# Nanobody variants against a DNA ligase D 3'-phosphoesterase domain-containing protein

Target, from Planctomycetota: MNGNRFVVQEHTTPEGIHWDLMLERDGVLLTFRLEDEPAQSLGHTVRAVKIFDHPLRFLTYEGPVQKGTGNVRIADRGAYECRSQSEDLLALALDGIVLRGDFTLTRIEGDEWRFSAQNAHERG

Starting nanobody (both chains numbered sequentially): EVQLVESGGGLVQAGGSLRLFCAASGFTVSDYYMAWLRQAPGKRREWVALIITDGETAYADSVKDRFTISRDNAKNTVSLQMNSLKPEDTAIYFCARIEDNKYTLWGQGTQVTVSS

Co-folded model of the target and the binder:
């Protein structure tokens, strides 16, 4: 059964904090590491990196990851709808607590992507 | 010394099967997320399979239901069972260790060639 849930995992490490946008698709979580706080995507383009898919447990998991070097918590969650997709674009309707509305993920080069609300201003 | 060593690559006919092994030394594989990646000629290296610390797995769409990643904690190895092989699976296969969603250690790679 295909779900349409998403989460944003906040990943705290000794070196800093990053966020992983995780979209349930085909029994795994399609994962993009966001290089800014998720809320920044509401007004500006956020850099993102496509990484390996994650197991579904991360839809609900909070706590340590790896052997004690990092910790995750859920910073946002909700339903999503993929309005369209291609190799280089995902058009998403997100219904989270923080991320709500229409967003895009757009590939720039390789695993480098951009994430923003539609009509968000791009940052230079 | 900390290292990963892949083995088990070779030539196989389309439709066949092959099992790759990744032996780790200097660290315990079950303490880390571990992955297989591959690089076909002229292509970017792409992620293939993941096993996380509790043993859950994830796969790239192109290999789902054909490839199985597994871990043997007693032998400190990770393996990749590859079934129903296609010529498109021809690549150098790499084992990698992951920390904080980044690849921090790589093996040398093992060549898999699938003939039609």
């Amino acid at each position: 059964m295909n779900g349409n849930r998403f989460v944003v995992q906040e990943h705290t490490t000794p070196e800093g904090i990053h966020w992983d946008l995780m979209l349930e698709r085909d029994g795994v979580l399609l994962t993009f590491r966001l290089e800014d706080e998720p809320a920044q995507s509401l007004g500006h383009t956020v850099r993102a990196v496509k990484i390996f898919d994650h197991p579904l447990r991360f839809l609900t998991y909070e706590g340590p990851v790896q052997k004690g070097t990092g910790n995750v918590r859920i910073a946002d969650r909700g339903a999503y709808e993929c309005r369209s997709q291609s190799e280089d674009l995902l058009a998403l309707a997100l219904d989270g607590i923080v991320l709500r509305g229409d967003f895009t993920l757009t590939r720039i080069e390789g695993d480098e992507w951009r994430f923003s609300a539609q009509n968000a201003h791009e940052r230079g | 010394e900390v290292q990963l060593v892949e083995s088990g690559g070779g030539l196989v006919q389309a439709g066949g099967s092959l099992r790759l092994f990744c032996a780790a030394s200097g660290f315990t594989v079950s303490d880390y997320y571990m992955a297989w990646l591959r690089q076909a000629p002229g292509k970017r290296r792409e992620w293939v399979a993941l096993i996380i610390t509790d043993g859950e797995t994830a796969y790239a769409d192109s290999v789902k239901d054909r490839f199985t990643i597994s871990r043997d904690n007693a032998k400190n190895t990770v393996s990749l069972q590859m079934n129903s092989l296609k010529p498109e699976d021809t690549a150098i296969y790499f084992c990698a260790r992951i920390e904080d969603n980044k690849y921090t250690l790589w093996g040398q790679g093992t060549q898999v060639t699938v003939s039609s």

All structures here, and whether each change helps or hurts binding, are computed predictions that no measurement has confirmed.

## Alanine 58 to valine

The nanobody's Ala58, in CDR2, grazes target Val28, Asp53, His54 and Pro55. What does a larger side chain do?

Result: The variant far outperforms the start in silico and becomes the working design. Valine rests against the same residues, probably filling space that alanine leaves empty.

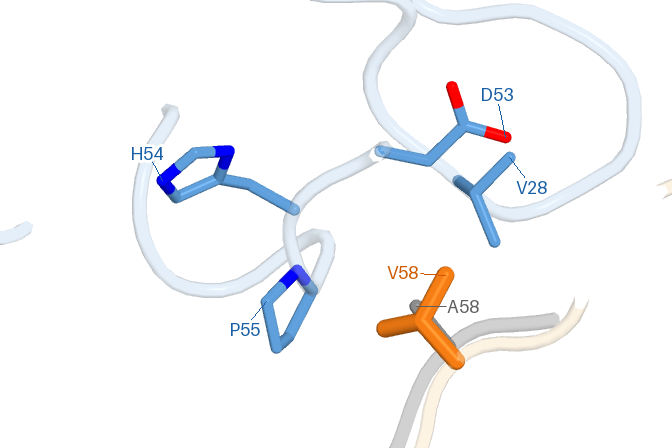
Alanine 58 to valine beside Val28, Asp53, His54 and Pro55, with the old side chain gray, the new one orange and target residues blue. The close-ups each come from a single predicted structure, whose polar contacts are dashed; the text follows the consensus of the predictions, so the two can differ.

## Isoleucine 52 to threonine, tyrosine 103 to leucine

Ile52 in CDR2 touches target Pro55 and Phe58, while Tyr103 in CDR3 meets target Phe52. How do smaller residues fare?

Result: By the model, this variant is far less likely to bind, and it is dropped. It has no reliable placement on the target, and neither replacement can be blamed individually.

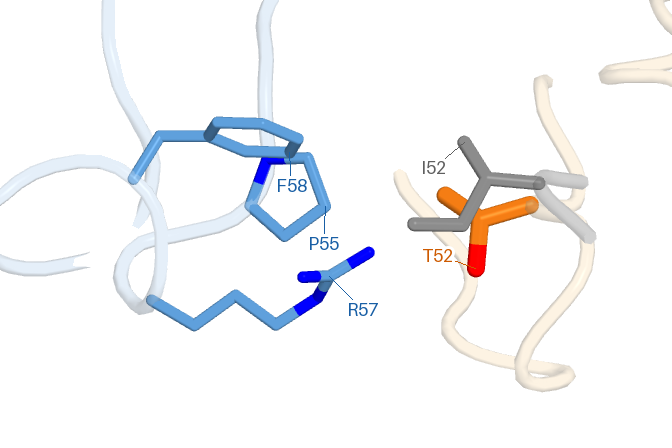
Isoleucine 52 to threonine near target Pro55, Arg57 and Phe58.

## Tyrosine 59 to arginine, isoleucine 98 to leucine

Tyr59 in CDR2 brushes target Asp53. Ile98 in CDR3 touches target Phe52 and hydrogen-bonds through its backbone to Gln66. What follows from replacing both?

Result: The pair underperforms in silico and is discarded. The contacts stay the same, leaving the decline unexplained.

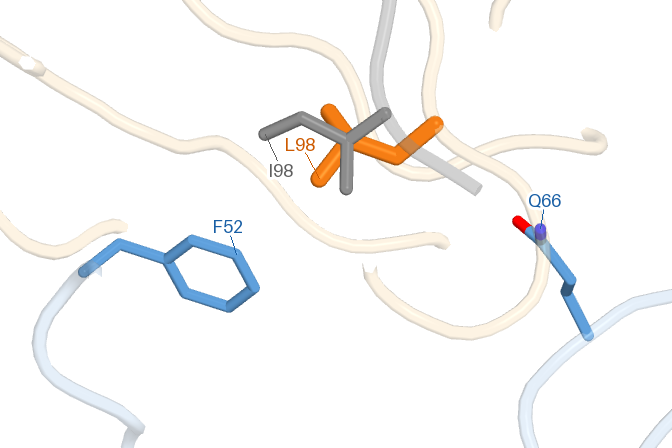
Isoleucine 98 to leucine near target Phe52 and Gln66.

## Glutamate 56 to tryptophan

Glu56 in CDR2 lies against target Pro55 and Arg57, forming a salt bridge with the latter. How does an aromatic ring compare?

Result: The variant is less likely to bind, by the model, so glutamate stays. Tryptophan touches both residues but loses the salt bridge, suggesting that charge matters here.

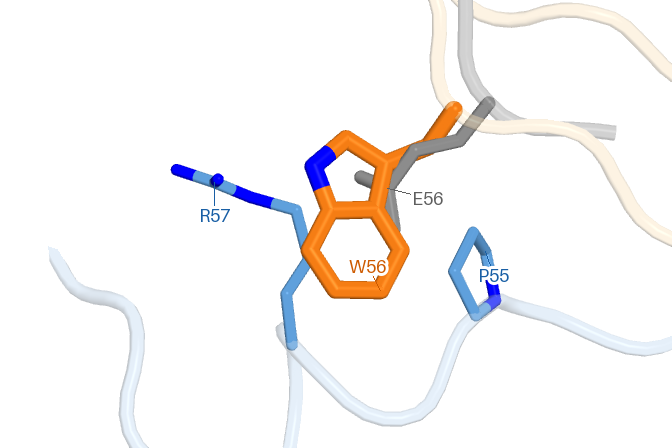
Glutamate 56 to tryptophan near target Pro55 and Arg57.

## Tyrosine 33 to aspartate

Tyr33 in CDR1 leans against target Gln66. What happens with a short, acidic residue?

Result: Aspartate underperforms in silico and is not kept. It hydrogen-bonds to Gln66, which apparently cannot make up for the ring's lost surface.

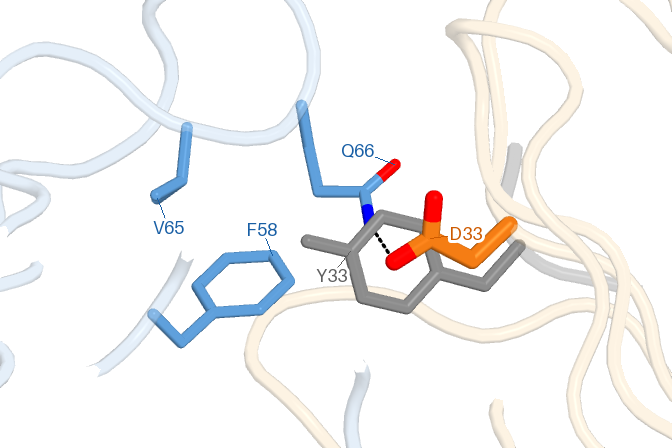
Tyrosine 33 to aspartate near target Phe58, Val65 and Gln66.

## Leucine 50 to tyrosine, tyrosine 59 to asparagine

In CDR2, Leu50 meets target Phe52, and Tyr59 skims target Asp53. What comes of enlarging one and shrinking the other?

Result: The model finds this variant much less likely to bind, and the working design stands. No dependable complex emerges. Crowding at position 50 is possible, but the effects cannot be separated.

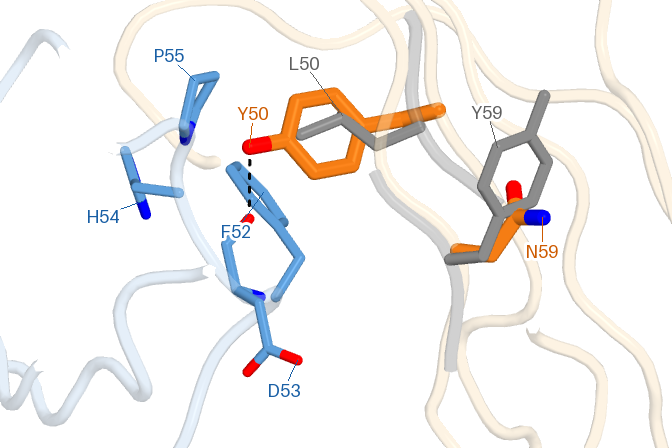
Leucine 50 to tyrosine and tyrosine 59 to asparagine near target Phe52, Asp53, His54 and Pro55.

## Leucine 50 to aspartate

Leu50 presents a nonpolar surface to target Phe52. What does a charge do here?

Result: The variant underperforms heavily in silico, so leucine remains. Aspartate still reaches Phe52, while the nanobody's Lys102 loses its packing against target Arg33. Burying a carboxylate beside a hydrophobic ring is probably costly.

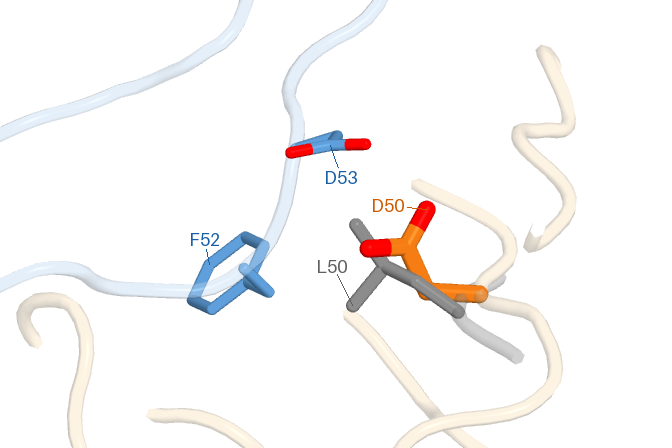
Leucine 50 to aspartate near target Phe52 and Asp53.

## Tyrosine 33 to tryptophan, methionine 34 to isoleucine

In CDR1, Tyr33 touches target Gln66, while Met34 has no consistent target partner. How does this pair fare?

Result: It outperforms the working design in silico, and both replacements carry forward. Trp33 spreads across target Phe52, His54, Phe58 and Gln66, though the nanobody's Glu56 and Val58 lose some packing. The broad ring plausibly suits this aromatic patch, but Ile34, still without a partner, may contribute indirectly.

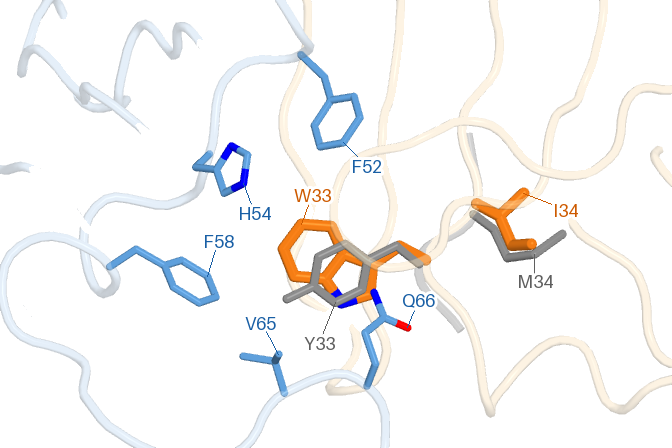
Tyrosine 33 to tryptophan and methionine 34 to isoleucine near target Phe52, His54, Phe58, Val65 and Gln66.

## Lysine 102 to tryptophan

Lys102 in CDR3 lies alongside target Arg33. What does exchanging its charge for a ring do?

Result: By the model, the variant is less likely to bind, and lysine is retained. Tryptophan also touches Arg33, so the contacts offer no explanation.

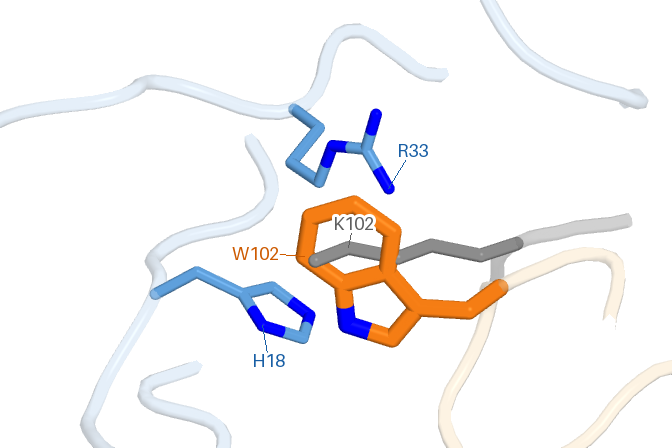
Lysine 102 to tryptophan near target His18 and Arg33.

## Aspartate 100 to asparagine, asparagine 101 to glycine

In CDR3, Asp100 touches target His11 and Thr13, hydrogen-bonding to His11. Asn101 touches target Ile51 and Phe52, and hydrogen-bonds to Asp20, His54 and, through its backbone, Arg33. What follows from removing a charge and a side chain?

Result: This variant is more likely to bind, by the model, and becomes the working design. Asn100 adds contact with Gln66 and a hydrogen bond to Thr69, while Gly101 keeps only the backbone bond. The nanobody's framework Arg44 gains a salt bridge to target Glu109. Glycine's flexibility may help the neutral amide settle, though neither replacement is tested alone.

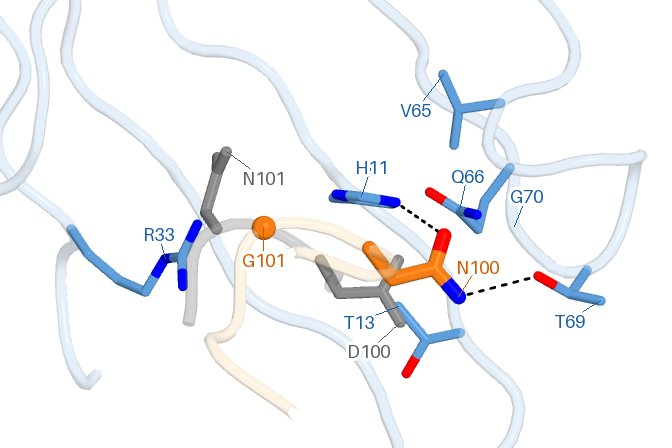
Aspartate 100 to asparagine and asparagine 101 to glycine near target His11, Thr13, Arg33, Val65, Gln66, Thr69 and Gly70.

## Asparagine 100 to aspartate, glycine 101 to phenylalanine

Asn100 engages target His11, Thr13, Gln66 and Thr69, and Gly101's backbone bonds to target Arg33. How do charge and bulk affect this loop?

Result: The pair underperforms by a wide margin in silico and is dropped. Phe101 reaches His11, Arg33, Phe52, His54 and Val65, but Asp100 now bonds only to Thr69 and the Gly70 backbone. The ring may push the loop out of position.

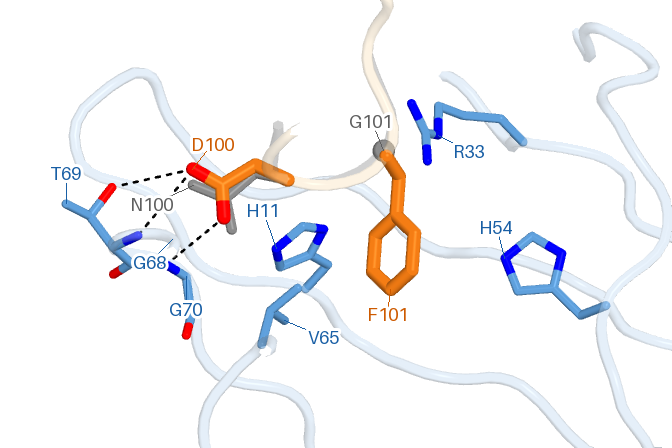
Asparagine 100 to aspartate and glycine 101 to phenylalanine near target His11, Arg33, His54, Val65, Gly68, Thr69 and Gly70.

## Tyrosine 32 to aspartate, leucine 50 to phenylalanine

Tyr32 in CDR1 grazes target Gln66, and Leu50 sits against target Phe52. What does replacing both do?

Result: The model rates this variant far less likely to bind, and neither replacement is kept. Asp32 only brushes Gln66 and Lys67. Phe50 extends to Asp53 and Pro55, but the nanobody's Ile52 loses target Phe58. Crowding would fit the tyrosine variant too, although both rings arrive with a second replacement.

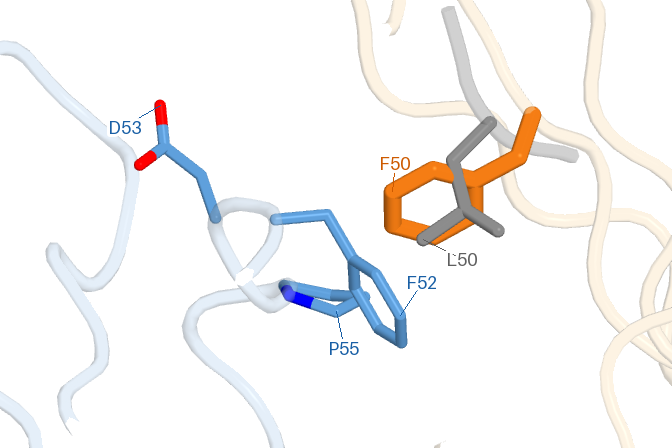
Leucine 50 to phenylalanine near target Phe52, Asp53 and Pro55.

## Valine 58 to glutamate

Val58 nestles against target Asp53 and Pro55. How does a longer, acidic residue compare?

Result: Glutamate greatly underperforms in silico, so valine stays. The complex cannot be modelled reliably, perhaps because the carboxylate is cramped and repelled by Asp53.

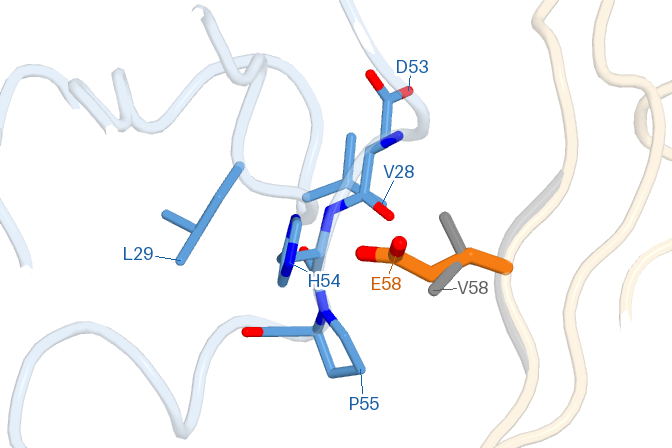
Valine 58 to glutamate, overlaid on the earlier design's pose, near target Val28, Leu29, Asp53, His54 and Pro55.

## Tryptophan 33 to arginine

Trp33 covers target Phe52, His54 and Phe58. What happens with a flexible, positive side chain?

Result: By the model, the variant is much less likely to bind, and tryptophan remains. Its placement on the target is uncertain. Together with the aspartate variant, this suggests the patch prefers an uncharged ring.

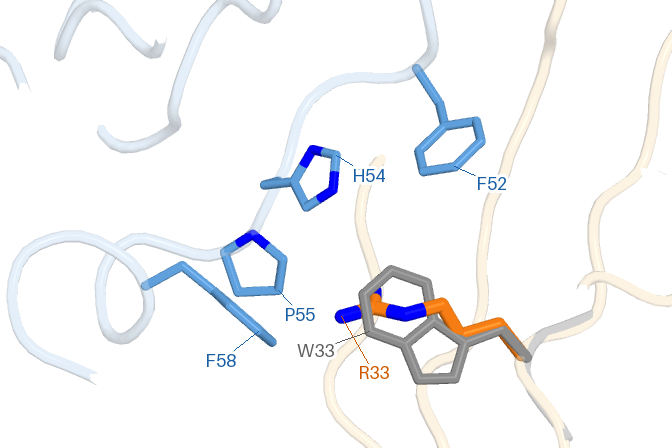
Tryptophan 33 to arginine, overlaid on the earlier design's pose, near target Phe52, His54, Pro55 and Phe58.

## Isoleucine 52 to threonine, glutamate 99 to threonine

Ile52 touches target Phe58, and Glu99 in CDR3 touches target Gln66. How do threonines fare?

Result: They outperform the working design in silico and both carry forward. Thr99 keeps the Gln66 contact, Thr52 just skims target Pro55, and Trp33 now reaches Pro55, possibly using the freed space. Credit cannot be divided. Thr52's earlier setback may reflect the accompanying Leu103, or having tyrosine at position 33.

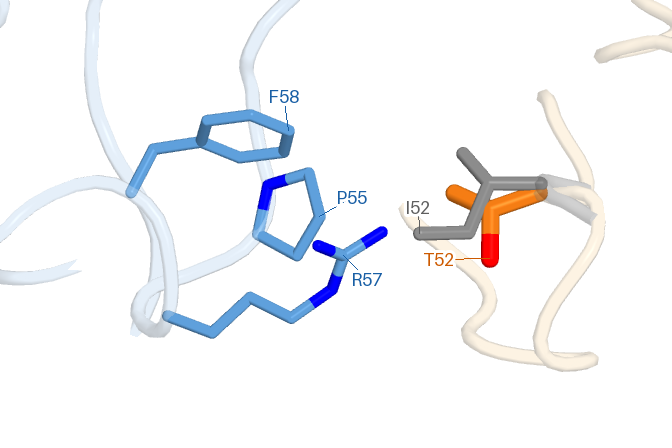
Isoleucine 52 to threonine near target Pro55, Arg57 and Phe58.

## Valine 58 to glutamate, asparagine 100 to aspartate

Val58 contacts target Val28, Asp53 and Pro55, while Asn100 engages target His11, Thr13, Gln66 and Thr69. What does making both acidic do?

Result: The variant falls far behind in silico and is discarded, with no trustworthy complex predicted. Glu58 alone caused a large decline before, so this says little about Asp100.

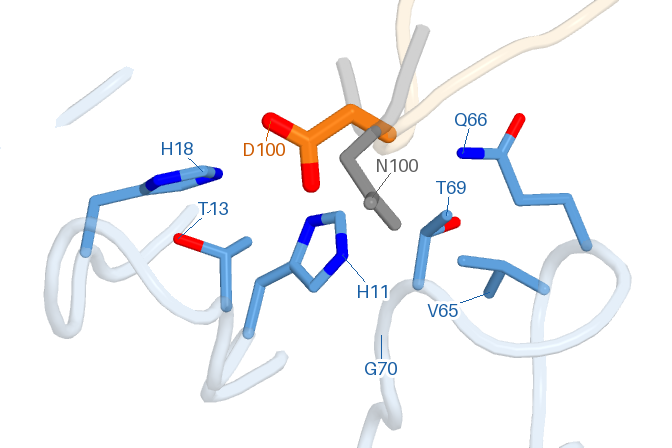
Asparagine 100 to aspartate near target His11, Thr13, His18, Val65, Gln66, Thr69 and Gly70.

## The final design

The best design carries Trp33, Ile34, Thr52, Val58, Thr99, Asn100 and Gly101. Its interface is confidently predicted, and by the model it is far more likely to bind than the start.

Final sequence: EVQLVESGGGLVQAGGSLRLFCAASGFTVSDYWIAWLRQAPGKRREWVALITTDGETVYADSVKDRFTISRDNAKNTVSLQMNSLKPEDTAIYFCARITNGKYTLWGQGTQVTVSS

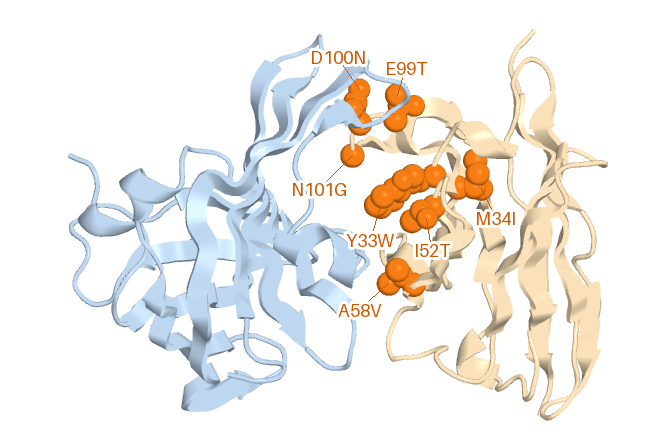
The final complex, with the target pale blue, the nanobody pale orange and side chains that differ from the start as orange spheres.

## What the predictions favor

The modelled interface centers on target Phe52, surrounded by the nanobody's Trp33, Trp47, Leu50, Ile98 and Tyr103. The predictions favor a broad aromatic ring at position 33, leucine at 50, and a compact hydrophobic residue at 58, against target Val28, Asp53 and Pro55.

Around this core, they favor an acid at nanobody position 56, which joins Asp54 in pairing with target Arg57. The nanobody's Asp31 pairs with target Lys67, and its Lys102 with target Glu15. Asn100 with Gly101 suits the polar surface at target His11, Thr13, Gln66 and Thr69, and threonines at 52 and 99 are likewise supported only as a pair.

The predictions argue against the charged residues tried at nanobody positions 33, 50 and 58, and against tryptophan at 56 or 102. Rings at 50 or 101 also look unfavorable, though they appear only alongside other replacements.